# Fitting an antibody to a patchwork of charges and small side chains

How can one binding site satisfy acidic, basic and greasy groups at once? The Integron Cassette Protein Hfx-Cass5 domain-containing protein from Saccharospirillum sp. MSK14-1 posed that problem, with arginines and glutamates beside a helical stretch of serines, valines and alanine. The binder was an antibody Fv. All structures here were computed, and every verdict on binding is a prediction from a modelled interface rather than a measurement.

Target: MIVEEISKIEILENGEMYLVLSSGGKEEYHNIYREAAEVYWDRERKAFKAPTPRKWSHVDWYKHIVSVAASGLRLSLQVSDNTIWVNVPEPTKSEILGLIK

Starting design: VH: EVQLQESGPSLVKPSQTLSLTCSVTGDSVTNGLWSWIRKFPGNKLEYMGYIYADGSINYHPSLKSRISITRDTSKNQHYLQLSSVTTEDTATYYCANMIKGYWGEGTLVTVSA VL: DIVLTQSPATLSVTPGDSVSLSCRASQSVILALHWYQQKSHESPRLLIKYGIFLASGIPSRFSGSGSGTDFTLSINSVETEDFGMYFCQQLWGAGITFGGGTKLEIK

In silico complex, binder last:
Amino acid sequence: MIVEEISKIEILENGEMYLVLSSGGKEEYHNIYREAAEVYWDRERKAFKAPTPRKWSHVDWYKHIVSVAASGLRLSLQVSDNTIWVNVPEPTKSEILGLIK
Amino acid sequence: EVQLQESGPSLVKPSQTLSLTCSVTGDSVTNGLWSWIRKFPGNKLEYMGYIYADGSINYHPSLKSRISITRDTSKNQHYLQLSSVTTEDTATYYCANMIKGYWGEGTLVTVSA
Amino acid sequence: DIVLTQSPATLSVTPGDSVSLSCRASQSVILALHWYQQKSHESPRLLIKYGIFLASGIPSRFSGSGSGTDFTLSINSVETEDFGMYFCQQLWGAGITFGGGTKLEIK
Repeated sequence: MIVEEISKIEILENGEMYLVLSSGGKEEYHNIYREAAEVYWDRERKAFKAPTPRKWSHVDWYKHIVSVAASGLRLSLQVSDNTIWVNVPEPTKSEILGLIK
Repeated sequence: EVQLQESGPSLVKPSQTLSLTCSVTGDSVTNGLWSWIRKFPGNKLEYMGYIYADGSINYHPSLKSRISITRDTSKNQHYLQLSSVTTEDTATYYCANMIKGYWGEGTLVTVSA
Repeated sequence: DIVLTQSPATLSVTPGDSVSLSCRASQSVILALHWYQQKSHESPRLLIKYGIFLASGIPSRFSGSGSGTDFTLSINSVETEDFGMYFCQQLWGAGITFGGGTKLEIK
């Protein structure tokens, strides 16, 4: 698998969540929509995008994006000490960081 | 609607090569991960190998010396060859896309003298 | 290889019962796990994709839960059509493995 560092996790006011890649990504990452419903590659933001949650939490969407990237794109998306967290509630951040272990 | 259909012989003699074809409609063999799985008597599933969208191959380690998976993108087909078969290779063979969870109908292949 | 261990091996129930089937992975797959049903003489049927998402056309009495190493398939009020084999399959990265299966049978 190719490692992609996440430089920023941002939740917008409308609830959409973006996982921004340090590398800026590749054109083929737009193909994620074929593997997962409602997950897209945002070329302008250089990020994988999840929709505003309905039944699922932001943590559920994070897990989903990481799992689809690993299986469908063979990408290992990784949070690091350099990751910037924008508008992410502390409980959500703590849960995501707990997945690294 | 995606459909996968296995075709090939139902009876193969020991030491011969088993050759199967998977015909795909409703999706492209260049998208995702296209694999062969077999089910032994007793309901044990064994992943055999796959061909990925970029043409790269992965084989189960126990089969590496005997297996070949290839594709023909113009026919939208992928293929399994398993050489030097024995009676222990008797199984129902499936082609599948393991990411999307699509499976063919399966074809029983018996290895017998 | 990521080993998937399913339990129990066999589960005998009466229609109307609610049941849970377990799949444990030898290392974390986060949500990269599918659940299948396979009845006699049929191909596997995708029930749950990515741990928790109900596949298209699957009745809502089926649900998936868990993440990481511990996954559960739940069937609320088992119907007679639900008897058969249930498999988990992980799809983390390049490797693909299956659990040994759980047979759901009528008591």

Binder residues carry a VH or VL prefix, and unprefixed residues belong to the target. Numbering is sequential along each chain. Each variant was built from, and compared with, the best design so far, called the reference.

## The heavy-chain loops and the central helix

The first variant combined VH N31S, VH Y52S, VH D54S and VH I99D. Originally, VH N31 hydrogen-bonded to R34, VH Y52 touched R74 and the G72 backbone, VH D54 formed a salt bridge with R74, and VH I99 lay against E35 and S71. The variant was predicted to lose much of its affinity. No reliable binding pose emerged, perhaps because several anchors changed together.

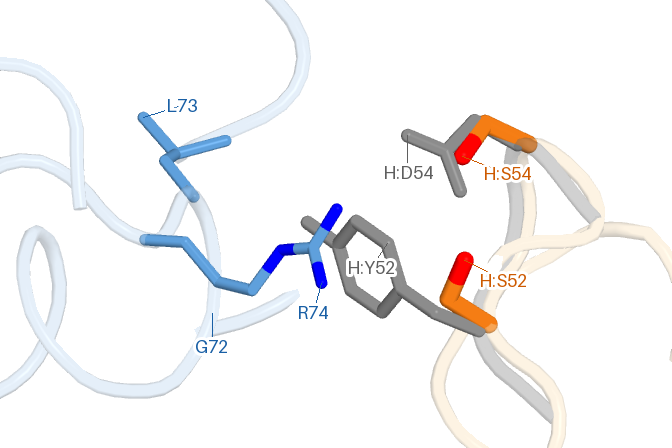
VH Y52S and VH D54S overlaid on the reference pose near G72, L73 and R74, with old side chains gray, new ones orange and target residues blue. These views use one predicted model apiece and draw its polar contacts as dashes; the description keeps to bonds found in a majority of the models.

Next came VH S56P and VL Y50M. The serine had hydrogen-bonded to R74, while the tyrosine covered H64, S67 and V68 and hydrogen-bonded to S71. The pair likely made a far looser binder in the model, with no settled placement. Losing either hydroxyl, removing the ring or stiffening the loop could have been responsible.

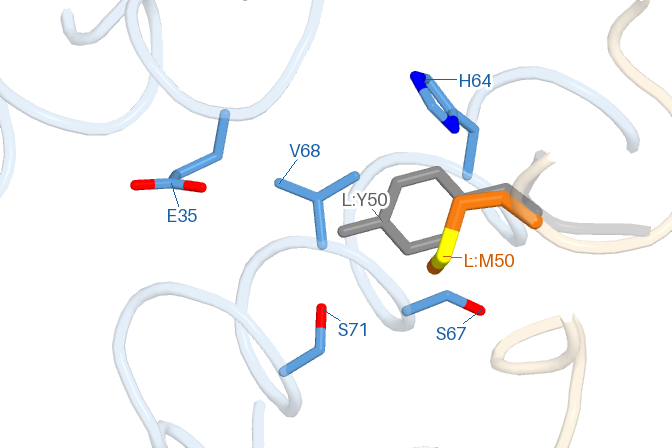
VL Y50M overlaid on the reference pose beside H64, S67, V68 and S71.

VH G32Q replaced a glycine that grazed E35, and VL L91I reshaped a side chain resting on S71. Given both, the model expected greatly diminished binding. The pose was uncertain, but added bulk or branching nearer the backbone may have crowded the interface.

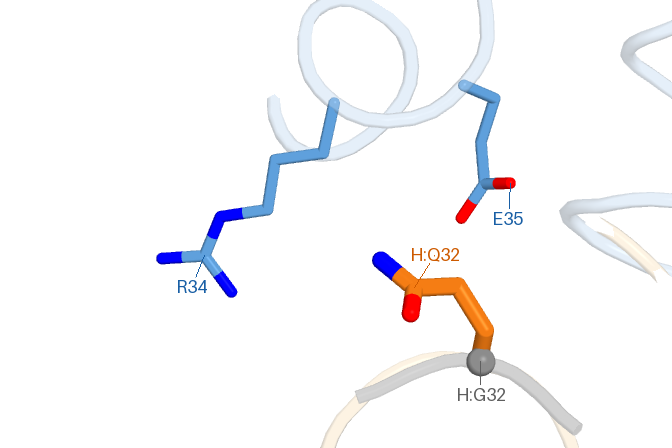
VH G32Q beside R34 and E35.

VH Y52S and VH D54S were then tried by themselves, shortening two side chains that met R74. With these, the modelled binder appeared to hold much less tightly, and its position was unresolved. The pair thus sufficed for a large predicted loss, though neither member was isolated.

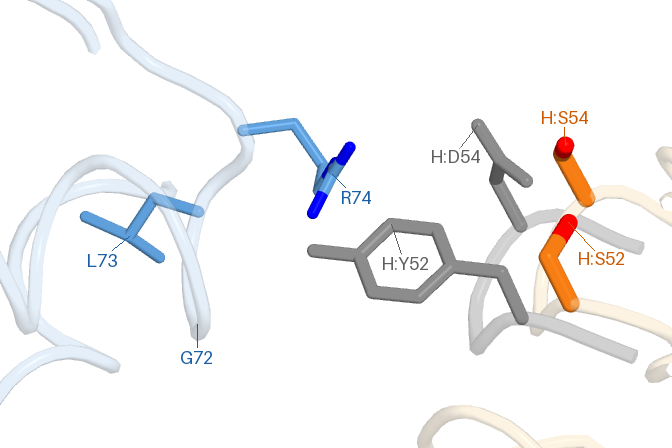
VH Y52S and VH D54S with G72, L73 and R74.

VH I99Y enlarged the residue against E35 and S71, while VL A32T altered one whose backbone hydrogen-bonded to S67. This variant was predicted to lose considerable affinity. No dependable pose was found, and one or both sites may have lacked room.

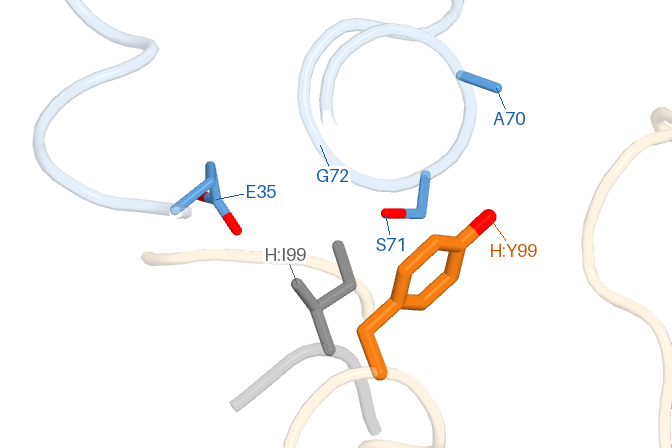
VH I99Y among E35, A70, S71 and G72.

VL L91A trimmed the CDR-L3 leucine resting on S71. It likely made a tighter binder, by prediction, and became the reference. The alanine still touched S71, and its backbone now hydrogen-bonded to R74. VL H34 gained a hydrogen bond to S71, and VH L33 settled against R74. In exchange, VH Y52 lost its G72 and R74 contacts, VH S56 lost its hydrogen bond, and VH D54 approached the like-charged E28. The smaller side chain seems to have let the interface reseat.

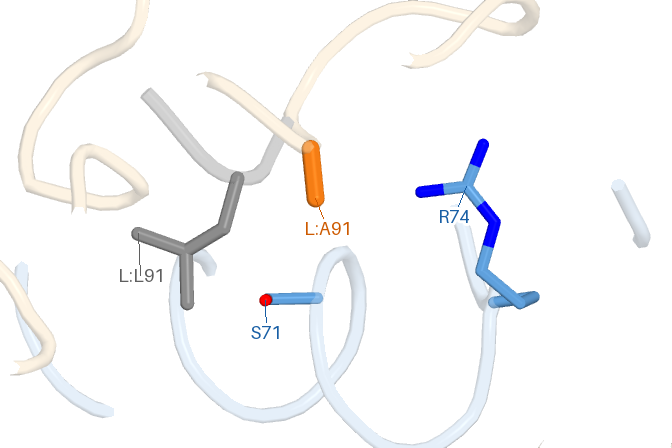
VL L91A beside S71 and R74.

## Aromatic contacts from V66 to R74

In this reference, VH Y52 lay against L73 and hydrogen-bonded to its backbone. Given VH Y52V, the model expected sharply diminished binding. It found no convincing pose, probably because valine lacks both tyrosine's reach and its hydroxyl.

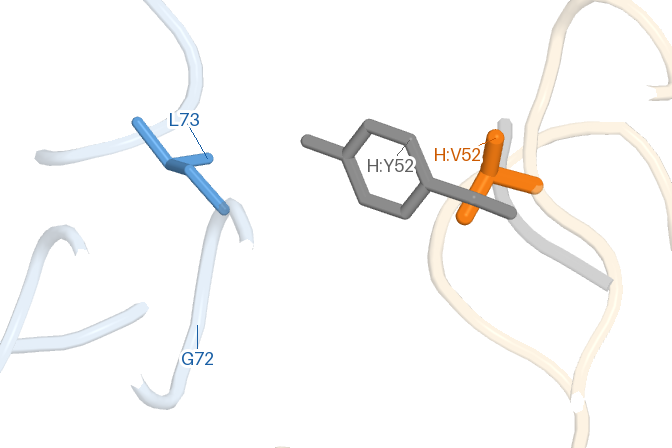
VH Y52V overlaid on the reference pose near G72 and L73.

VH Y50D replaced another CDR-H2 tyrosine, which leaned on R74 and hydrogen-bonded to it. With aspartate, the modelled binder appeared to hold far less tightly. A salt bridge to R74 formed, as did contacts elsewhere with E35 and W56, but VL H34 and VL A91 lost their hydrogen bonds and VL A32 slipped off S67. Charge pairing apparently could not replace the ring's support of the surrounding interface.

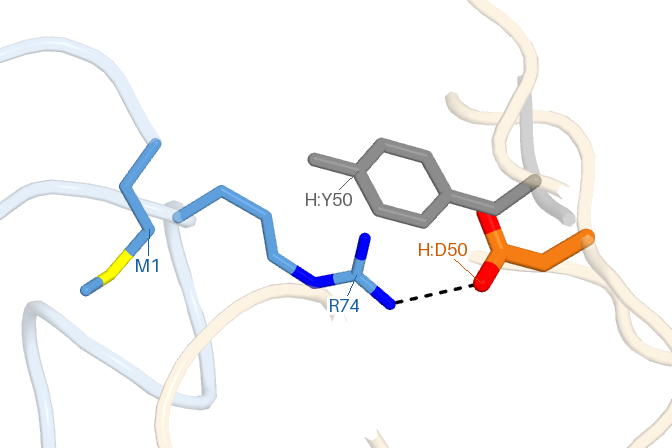
VH Y50D with M1 and R74.

VL A32Q and VL W92Y changed an alanine against S67 and a tryptophan spanning V66, S67 and A70. The variant was predicted to suffer a large loss of affinity and could not be placed reliably. Glutamine may have been too long, or tyrosine too small to cover the helix.

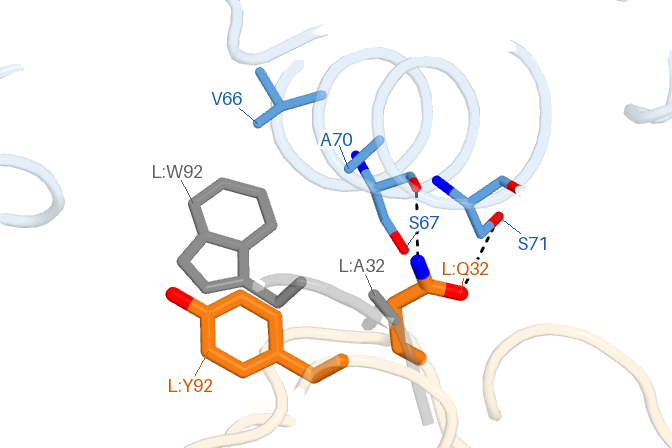
VL A32Q and VL W92Y along V66, S67, A70 and S71.

## The charged rim and the target's N terminus

In CDR-H3, VH I99S and VH K100R replaced residues that only brushed E35, with the isoleucine also grazing S71. Together they likely made a tighter binder in the model, and both were carried forward. VH S99 hydrogen-bonded to E35, while VH R100 formed a salt bridge with it and lay against R34 despite their shared charge. VH N31 also gained a hydrogen bond to the target's N31, and the VL A32 backbone regained one to S67. Giving E35 two polar partners plausibly outweighed the repulsion.

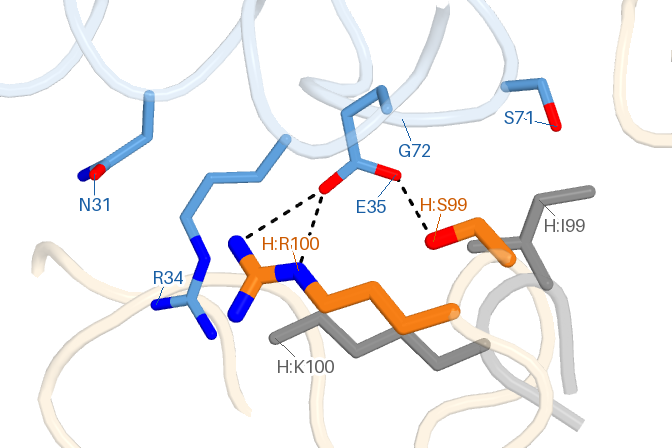
VH I99S and VH K100R near the target's N31, R34, E35 and S71.

The next variant combined VH L33R, VH D54Y, VL S28Q and VL L31Y. VH L33 had touched R74, VH D54 paired with K26 near E28, VL S28 had no steady contact, and VL L31 met K63, H64 and S67. Given these substitutions, the model expected much weaker binding. Without a trustworthy pose the cause stayed open, although placing arginine beside R74 was one suspect.

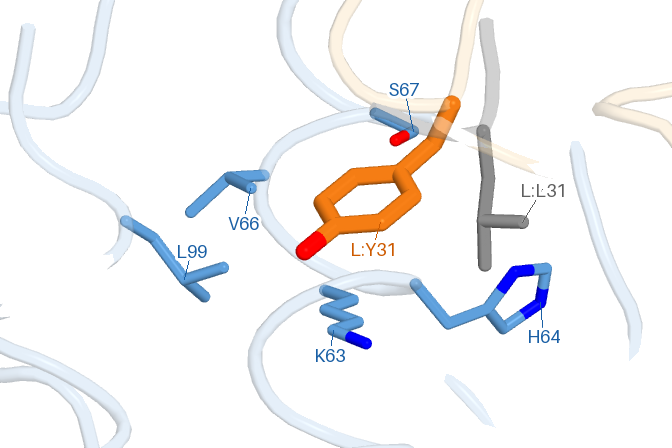
VL L31Y overlaid on the reference pose near K63, H64, V66 and S67.

VH A53S, VH D54S, VH I57T and VL A94E followed. VH A53 and VH I57 had no lasting contacts, VH D54 sat by K26 and E28, and the VL A94 backbone hydrogen-bonded to R74. With all four, the modelled binder appeared to hold more tightly and became the reference. VL E94 kept that bond, rested on M1 and hydrogen-bonded to its backbone, while VH Y50 picked up a hydrogen bond to R74. Both new serines grazed E28, and VH T57 found no steady partner. Reaching M1 and easing repulsion at E28 may have repaid the lost K26 salt bridge, but no substitution could be credited alone.

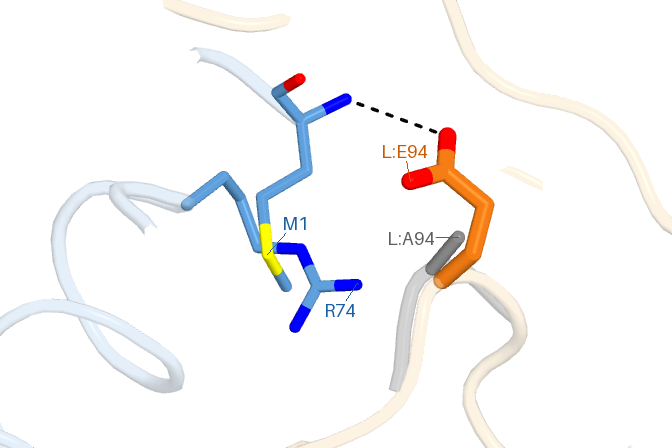
VL A94E beside M1 and R74.

## Heavy-chain contacts with R34, E35 and L73

VH N31D and VH L33I changed CDR-H1 residues that hydrogen-bonded to the target's N31 and touched R74, respectively. The variant was predicted to keep about the same affinity, so the reference stood. VH D31 retained the hydrogen bond and added a salt bridge to R34, and VH I33 reached both L73 and R74. VH Y52 shifted from packing against L73 toward I2 and R74, and VL I52 left W56, so gains and losses may have cancelled.

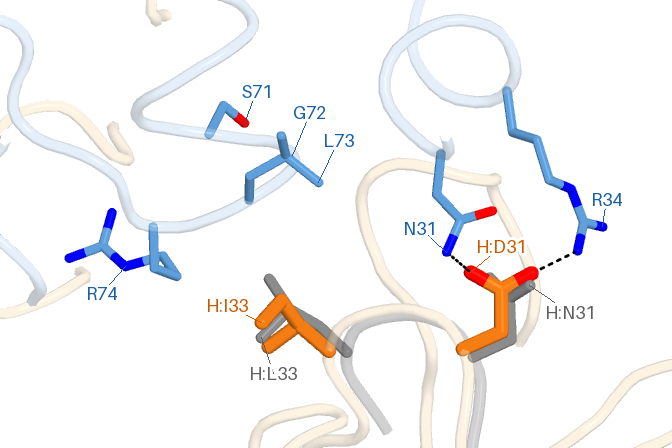
VH N31D and VH L33I with the target's N31, R34, L73 and R74.

VH L33I alone reshaped the same leucine against R74. By prediction, it likely made the binder neither tighter nor looser, and it was not kept. Isoleucine again added L73, and VH S53 hydrogen-bonded to E28. These contacts did not explain the lack of improvement.

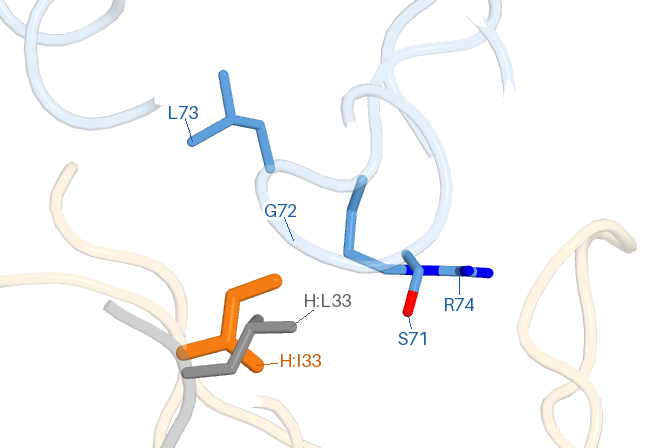
VH L33I beside S71, G72, L73 and R74.

VH Y52D replaced the tyrosine against L73, and VH S99I reverted the serine bonded to E35. Given both, the model expected severely diminished binding. The aspartate found no steady partner, the isoleucine merely brushed E35 and S71, and heavy-chain bonds to the target's N31, R34 and R74 disappeared. Either substitution could have contributed, though the result agreed with every earlier replacement of VH Y52.

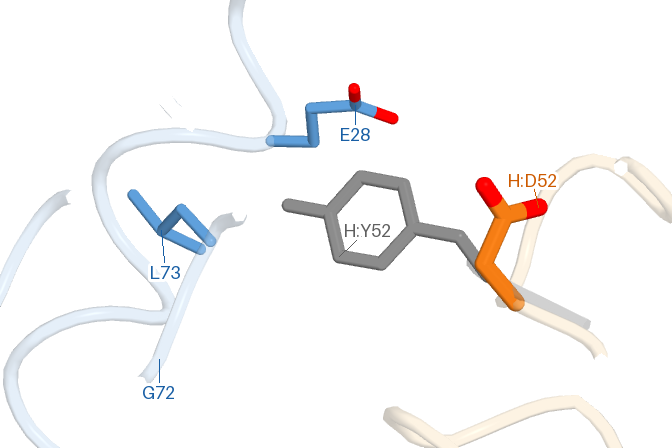
VH Y52D near E28, G72 and L73.

## The whole interface

The best design carried VH A53S, VH D54S, VH I57T, VH I99S, VH K100R, VL L91A and VL A94E. It was predicted to bind far better than the start, with a confidently modelled interface.

Final design: VH: EVQLQESGPSLVKPSQTLSLTCSVTGDSVTNGLWSWIRKFPGNKLEYMGYIYSSGSTNYHPSLKSRISITRDTSKNQHYLQLSSVTTEDTATYYCANMSRGYWGEGTLVTVSA VL: DIVLTQSPATLSVTPGDSVSLSCRASQSVILALHWYQQKSHESPRLLIKYGIFLASGIPSRFSGSGSGTDFTLSINSVETEDFGMYFCQQAWGEGITFGGGTKLEIK

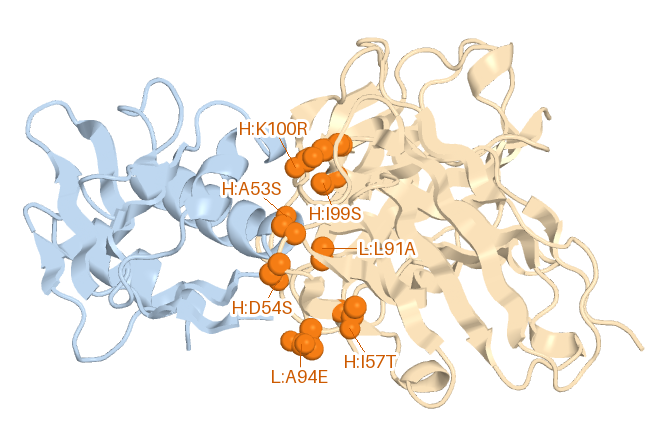
The final complex, with the target pale blue, the binder pale orange and side chains that differ from the start as orange spheres.

The predictions favored tyrosines at VH 50 and VH 52 to meet R74 and L73, and a small alanine at VL 91 against S71. Single substitutions supported those preferences, and suggested that leucine or isoleucine served about equally at VH 33.

Grouped substitutions pointed, less certainly, to serine and arginine at VH 99 and VH 100 for E35, glutamate at VL 94 for M1, and a small neutral residue at VH 54 near E28. They also favored keeping aromatic VL Y50 and VL W92, aliphatic VL L31 and small VL A32 along the helix.

On this evidence, the things to avoid were shrinking the contacting aromatics, adding bulk near S67 and S71, and trading a well-seated ring for a salt bridge.